Interface substitutions in a nanobody designed against a PemK/MazF toxin

The target was a PemK/MazF family toxin from a type II toxin-antitoxin system of Sphingomonas. The site consisted of a helix near its C terminus, the tail following that helix, and a neighbouring loop.

Target sequence: MALTRGDVVLVAEGKPRPVVIIQSDSLPTPDAVLICPLTSFLIDAPIYRPTIGPSATNGLIVTSQLMLDRVTPARRTRIDRAIGRLSDPDMERLALALIVLLDLVG

Starting nanobody (VHH): QVQLQESGGGLVQPGGSLRLSCAASGSIFGISLMGWYRQDPGKGRELVALINSEGEIAYAGSVKGRFTISRDNAKNTVYLEMSSLKPEDTAVYYCNAIQSLAPLRYRKFWGQGTQVTVSS

The two are predicted to dock like this:
């Protein structure tokens, strides 16, 4: 399965869980790919958990948060299927949150 | 280049209020995030508040409920309304902007800072 940054995919970890591929397309690592988990347990975490509304495009059925404090590798063999993609505005919000969280740029 | 100019700092008593302003000028297209950080001498800069071009806001826990950030996109200006000020809010406050030039191409700019002193 071809995986592209911004894809919303299901990871097989007992019950399938949605995650976003955040690893650069220009850096293909063989065994695993960096992902950001999505959760429907919404908390007040304005910096590291941007809120994503559901849409047909992204494949989410409920309002969810990107858990940028839980970025982790996922084994490529554990990725079941793509269910959608984040919109360009939502990818921008993800990128800006990472810049702040990791003190990048500058 | 983006230039950021802060104003509105000063000396204030505990419990008092101040309003900081930060105007962006120069090559200001694509400014997607603006905000405020603060710094005590000898320490790193601490995030205070952020606001993006769509009006979504984030606050540090230590200022939530006391500070309010707002943005005037037409003027490329961000404001920080500070109320119920405490001595621990004493710091140099820096305006910050992140410019989105293209997907994954960002620049970060800082102002020169404005002193806020809460003294009793």
């Amino acid at each position: 399965m071809a995986l592209t940054r911004g894809d919303v995919v299901l990871v097989a970890e007992g019950k399938p869980r949605p995650v976003v591929i955040i690893q650069s397309d220009s850096l293909p690592t063989p065994d695993a790919v960096l992902i950001c988990p999505l959760t429907s347990f919404l908390i007040d975490a304005p910096i590291y958990r941007p809120t994503i509304g559901p849409s047909a495009t992204n494949g989410l059925i409920v309002t969810s948060q990107l858990m940028l404090d839980r970025v982790t590798p996922a084994r490529r063999t554990r990725i079941d299927r793509a269910i959608g993609r984040l919109s360009d505005p939502d990818m921008e919000r993800l990128a800006l949150a990472l810049i702040v969280l990791l003190d990048l740029v500058g | 280049q983006v230039q950021l100019q802060e104003s509105g700092g000063g000396l204030v008593q505990p419990g008092g209020s101040l309003r900081l302003s930060c105007a962006a000028s120069g090559s200001i297209f694509g400014i997607s995030l603006m905000g405020w950080y603060r710094q005590d001498p000898g320490k790193g800069r601490e995030l205070v508040a952020l606001i993006n071009s769509e009006g979504e806001i984030a606050y540090a826990g230590s200022v939530k409920g006391r500070f309010t950030i707002s943005r005037d996109n037409a003027k490329n200006t961000v404001y920080l309304e500070m109320s119920s000020l405490k001595p621990e809010d004493t710091a140099v406050y820096y305006c910050n902007a992140i410019q989105s030039l293209a997907p994954l191409r960002y620049r970060k700019f800082w102002g020169q800072g404005t002193q806020v002193t809460v003294s009793s």

All structures and effects on binding described here were computed, and none was measured in an experiment. Numbering is sequential along each chain and follows no antibody scheme. Substitutions always refer to the binder.

In the starting model, the binder's CDR2 lay against target loop residues P46 and I47 and reached R93 and V100 on the helix. CDR3 followed the target from E92 to V105 in the tail.

The first mutant combined E56D, S100Y and Y106F, and ranked far below the starting design. Binder E56 had formed a salt bridge with target R93, while binder S100 and Y106 had hydrogen-bonded to target E92. Phenylalanine lacks the hydroxyl for that bond, but the mutant could not be placed reliably on the target, so the cause remained uncertain.

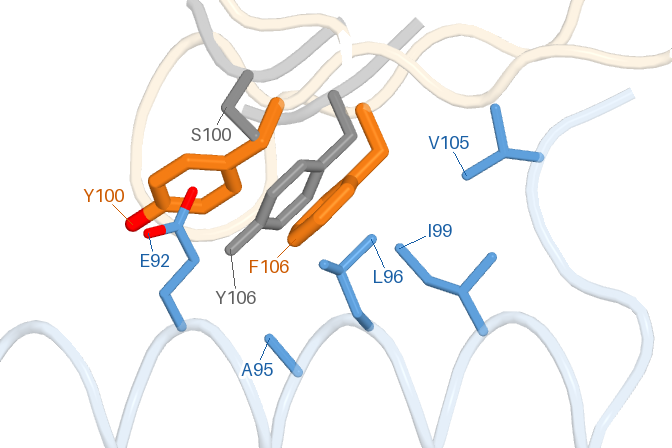
Y106F and S100Y near target E92, A95, L96, I99 and V105, with old side chains gray, new ones orange and target residues blue. Each close-up shows one of several predicted models, with close polar atoms joined by dashes; the discussion ignores those that don't recur across predictions.

E56V, I57M and A58W, all in CDR2, left the ranking about the same and were not kept. Valine gave up the salt bridge to target R93, tryptophan extended the packing from target P46 to I47, and position 57 still only grazed the loop. A loss and a gain may have cancelled.

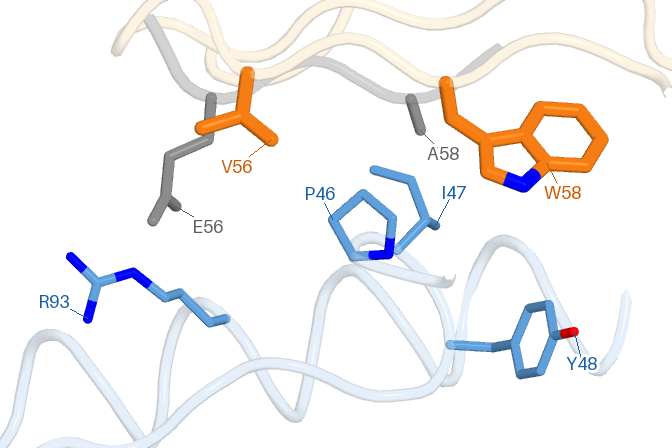
A58W and E56V beside target P46, I47, Y48 and R93.

A58D alone was predicted to stabilize the complex and became the best design so far. Alanine had simply rested on target P46, whereas aspartate lay against A45 and I47 and hydrogen-bonded to the backbone of I47 and Y48. A short carboxylate suits exposed backbone NH groups, which probably explains the gain. Binder L33 also picked up target I47, and binder E56 picked up P46.

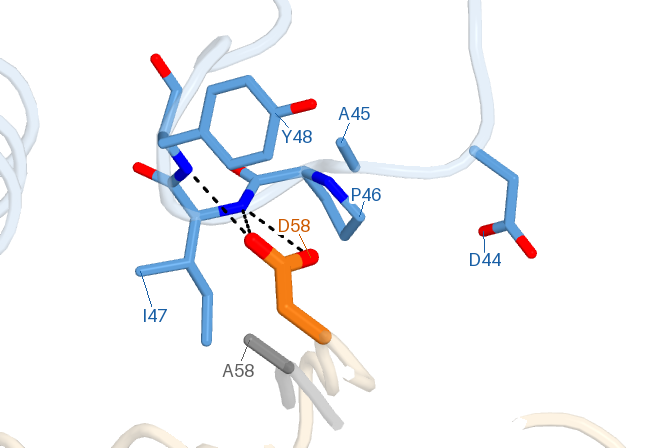
A58D at the target loop from D44 to Y48.

On that background, L33D, L104I and K108Y ranked far worse and gave no trustworthy binding geometry. Binder L33 had touched target I47, and binder K108 had paired with target D103, while binder L104 had hardly been involved. A charge beside isoleucine or the removal of the salt bridge could each have been costly.

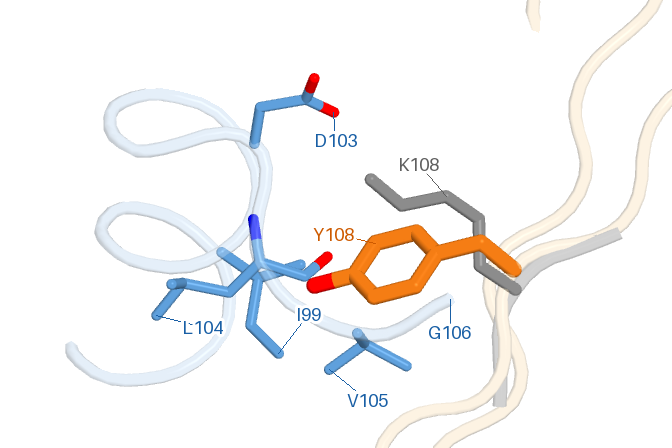
K108Y laid onto the earlier design's pose, near target I99, D103 and V105.

With S100T, Y106H and K108F, the design ranked higher, and all three were carried forward. Threonine and histidine preserved the hydrogen bonds to target E92, although histidine covered less of the helix than tyrosine had. Binder F108 traded lysine's polar bonds to target D103 and L104 for nonpolar contact spanning I99, V105 and G106. Binder framework residues Y37, R45 and W110 also engaged the tail, so a better seated tail may have outweighed the losses.

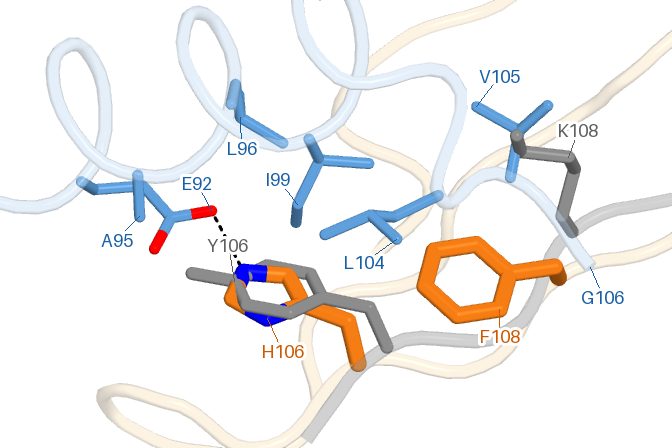
Y106H and K108F with target E92, L96, I99, V105 and G106.

The next mutant added E54W, T100R and L104F. It ranked better again and became the best design so far. Binder W54 exchanged a salt bridge with target R93 for a broad contact over P89, E92 and R93. Binder R100 formed salt bridges with target D88 and E92, where threonine had reached only E92. At binder position 104, leucine had touched target R5, and phenylalanine also reached M91, L94 and A95. Each change looked chemically sensible, but their shares could not be separated here.

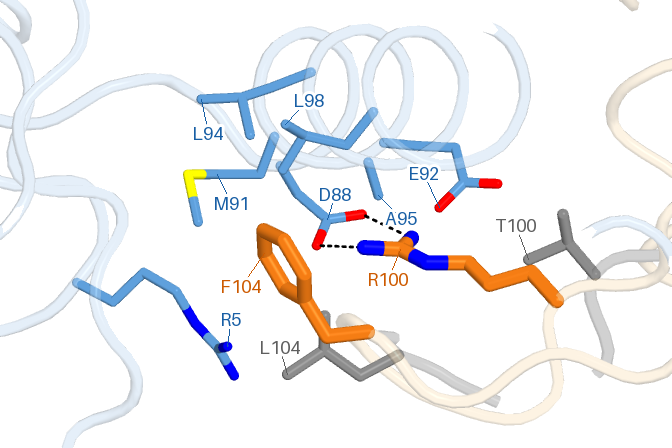
L104F and T100R among target R5, D88, M91, E92, L94 and A95.

N52T, F104L and F108A were predicted to destabilize the complex greatly. Threonine settled against target I47, but the smaller residue at 104 lost target M91, L94 and A95, and alanine at 108 lost target I99. Removing both rings probably left too much nonpolar surface uncovered.

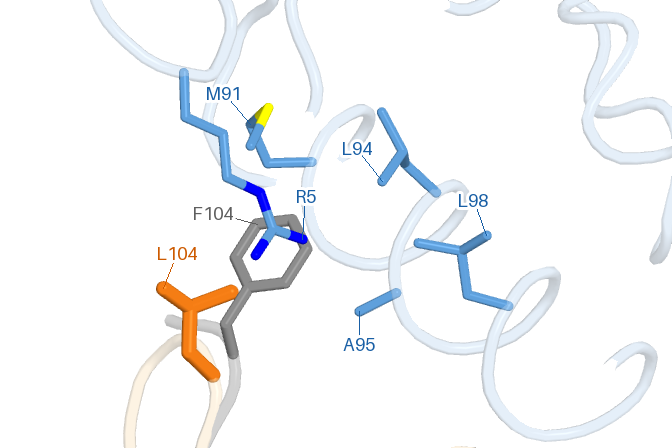
F104L facing target R5, M91, L94, A95 and L98.

A mutant carrying S32A, F104L and F108K ranked lower than the best design so far. Alanine dropped serine's hydrogen bond to target E92, and leucine again reached only target R5. Lysine recovered its salt bridge to target D103 but left I99, while binder R45 lost its bonds to the tail and binder R100 lost target D88. The lysine may merely have displaced R45 as the partner of D103.

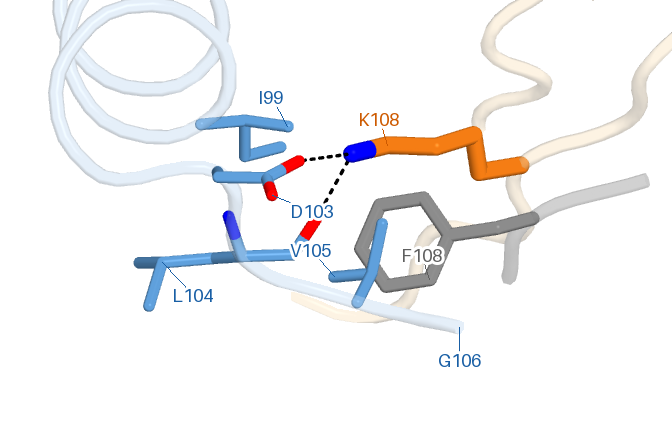
F108K with target I99 and tail residues D103 to G106.

S32W, L33V and R100G together ranked far worse. Tryptophan lost the hydrogen bond to target E92, valine kept target L96 but fell short of I47, and glycine removed the salt bridges to target D88 and E92. The binder appeared to lose its hold on both the acidic patch and the loop.

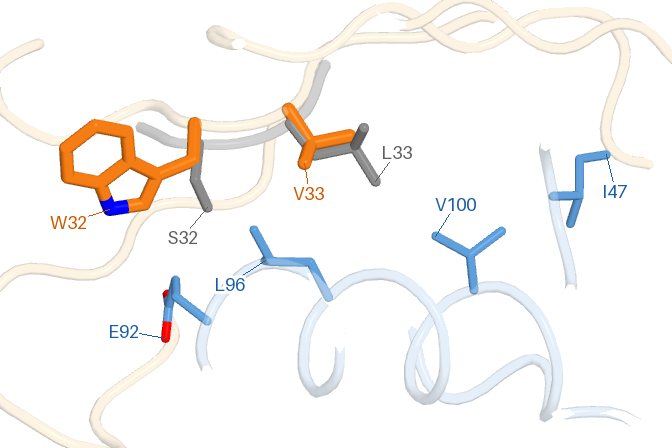
S32W and L33V near target I47, E92, L96 and V100.

For R100Q, F104P and F108L, the prediction was a less stable complex. Glutamine still hydrogen-bonded to target E92 but could not replace arginine's charge pairing. Proline only brushed target R5, and leucine held target V105 without reaching I99, suggesting that reach mattered as well as hydrophobicity.

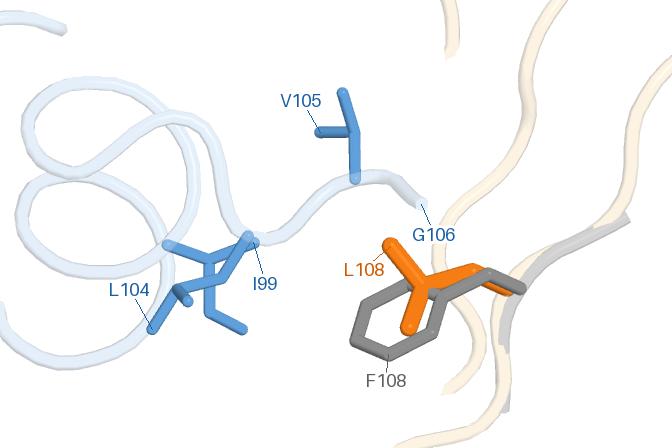
F108L beside target I99, L104, V105 and G106.

The combination of E56Q, R100S and F108I ranked far lower. The neutral replacements lost the salt bridges to target R93, D88 and E92, although serine kept a hydrogen bond to E92. Isoleucine, like leucine, missed target I99, and binder S32 also came away from target E92.

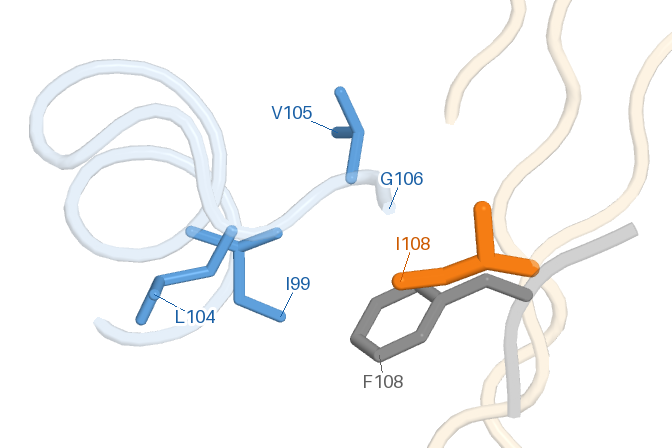
F108I beside target I99, L104, V105 and G106.

S32D, N96S and F108I also ranked far worse, and no dependable model of the complex emerged. Binder N96 had made only glancing contact with target V105, but binder S32 had hydrogen-bonded to target E92. An aspartate there might repel the glutamate, adding to any cost of losing the ring at 108.

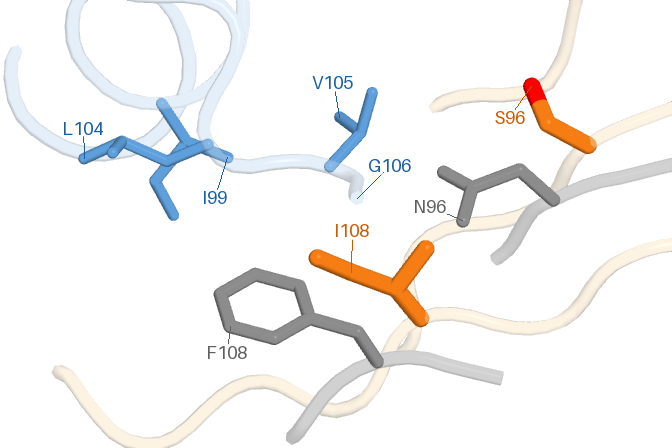
F108I and N96S near target I99, L104, V105 and G106.

L33N, made by itself, was predicted to destabilize the complex severely. Leucine in this CDR1 position had bridged target I47 in the loop and L96 on the helix. The mutant's placement was too uncertain to read contacts from, but asparagine is similar in size and polar, so the position probably needed a nonpolar side chain. That also fitted the earlier mutant containing L33D.

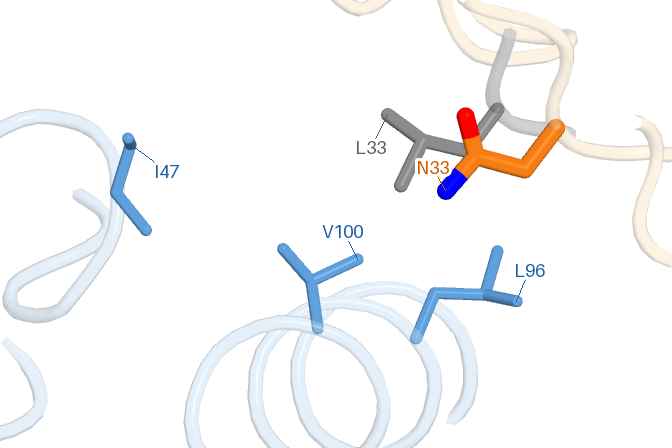
L33N among target I47, L96 and V100.

I51V, E56R and D58E sent the ranking far lower, again without a reliable binding geometry. Binder I51 had been peripheral. Arginine at 56 would face the like charge of target R93, and the longer glutamate at 58 might miss the backbone of target I47 and Y48, though neither effect was isolated.

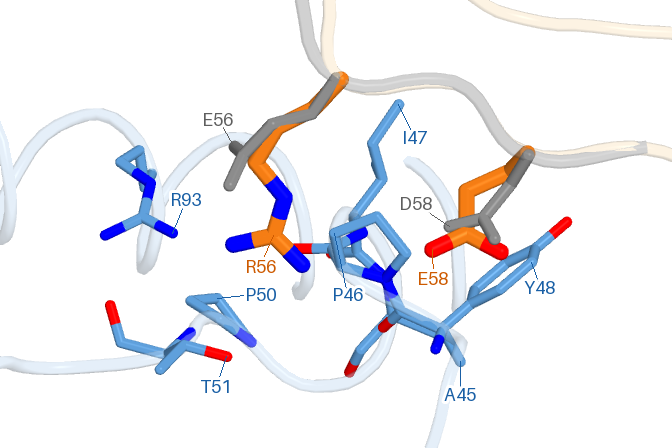
D58E and E56R laid onto the earlier design's pose, near target A45 to Y48 and R93.

The mutant with W54F, E56Q and F104Y ranked far worse. The smaller ring at 54 made no consistent contact, glutamine lost the salt bridge to target R93, and binder R100 lost target D88. Tyrosine retained only target R5, perhaps because its hydroxyl was poorly suited to the nonpolar patch that phenylalanine had covered.

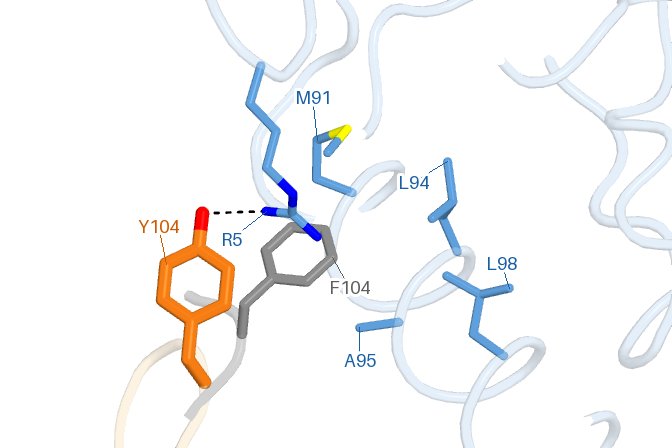
F104Y facing target R5, M91, L94, A95 and L98.

F104I on its own ranked lower. Isoleucine scarcely reached target R5 and lost M91, L94 and A95. This isolated a contribution from binder F104, most likely because its long, flat ring spanned a surface that a shorter, branched chain could not.

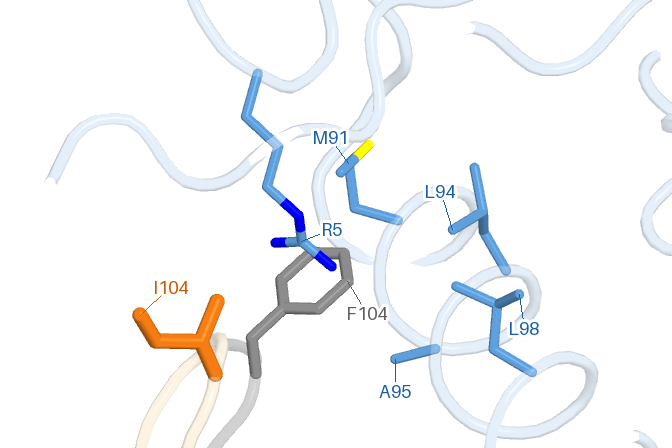
F104I facing target R5, M91, L94, A95 and L98.

The best design overall carried E54W, A58D, S100R, L104F, Y106H and K108F relative to the start. It ranked far above the starting nanobody, and its interface was predicted with confidence.

Final sequence: QVQLQESGGGLVQPGGSLRLSCAASGSIFGISLMGWYRQDPGKGRELVALINSWGEIDYAGSVKGRFTISRDNAKNTVYLEMSSLKPEDTAVYYCNAIQRLAPFRHRFFWGQGTQVTVSS

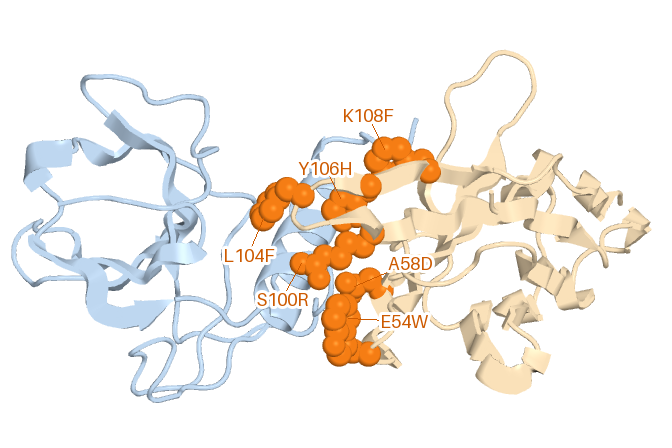
The final complex, with the target pale blue, the binder pale orange and the side chains that differ from the start as orange spheres.

Against this target, the predictions favored an aspartate at binder position 58 to bond with the loop backbone, a leucine at 33 to bridge target I47 and L96, and a phenylalanine at 104 to cover target M91, L94 and A95. Single substitutions supported each of these.

Evidence for the other positions came from combined substitutions and was less direct. The higher-ranked interface had large aromatics at binder 54 and 108, lying over target P89 to R93 and over I99 and V105 respectively. It matched charges, with binder R100 against target D88 and E92 and binder E56 against target R93, and offered E92 further hydrogen bonds from binder S32 and H106. The predictions argued against polar residues at binder 33, smaller side chains in place of the aromatic rings, tyrosine at 104, and like charges facing target E92 or R93.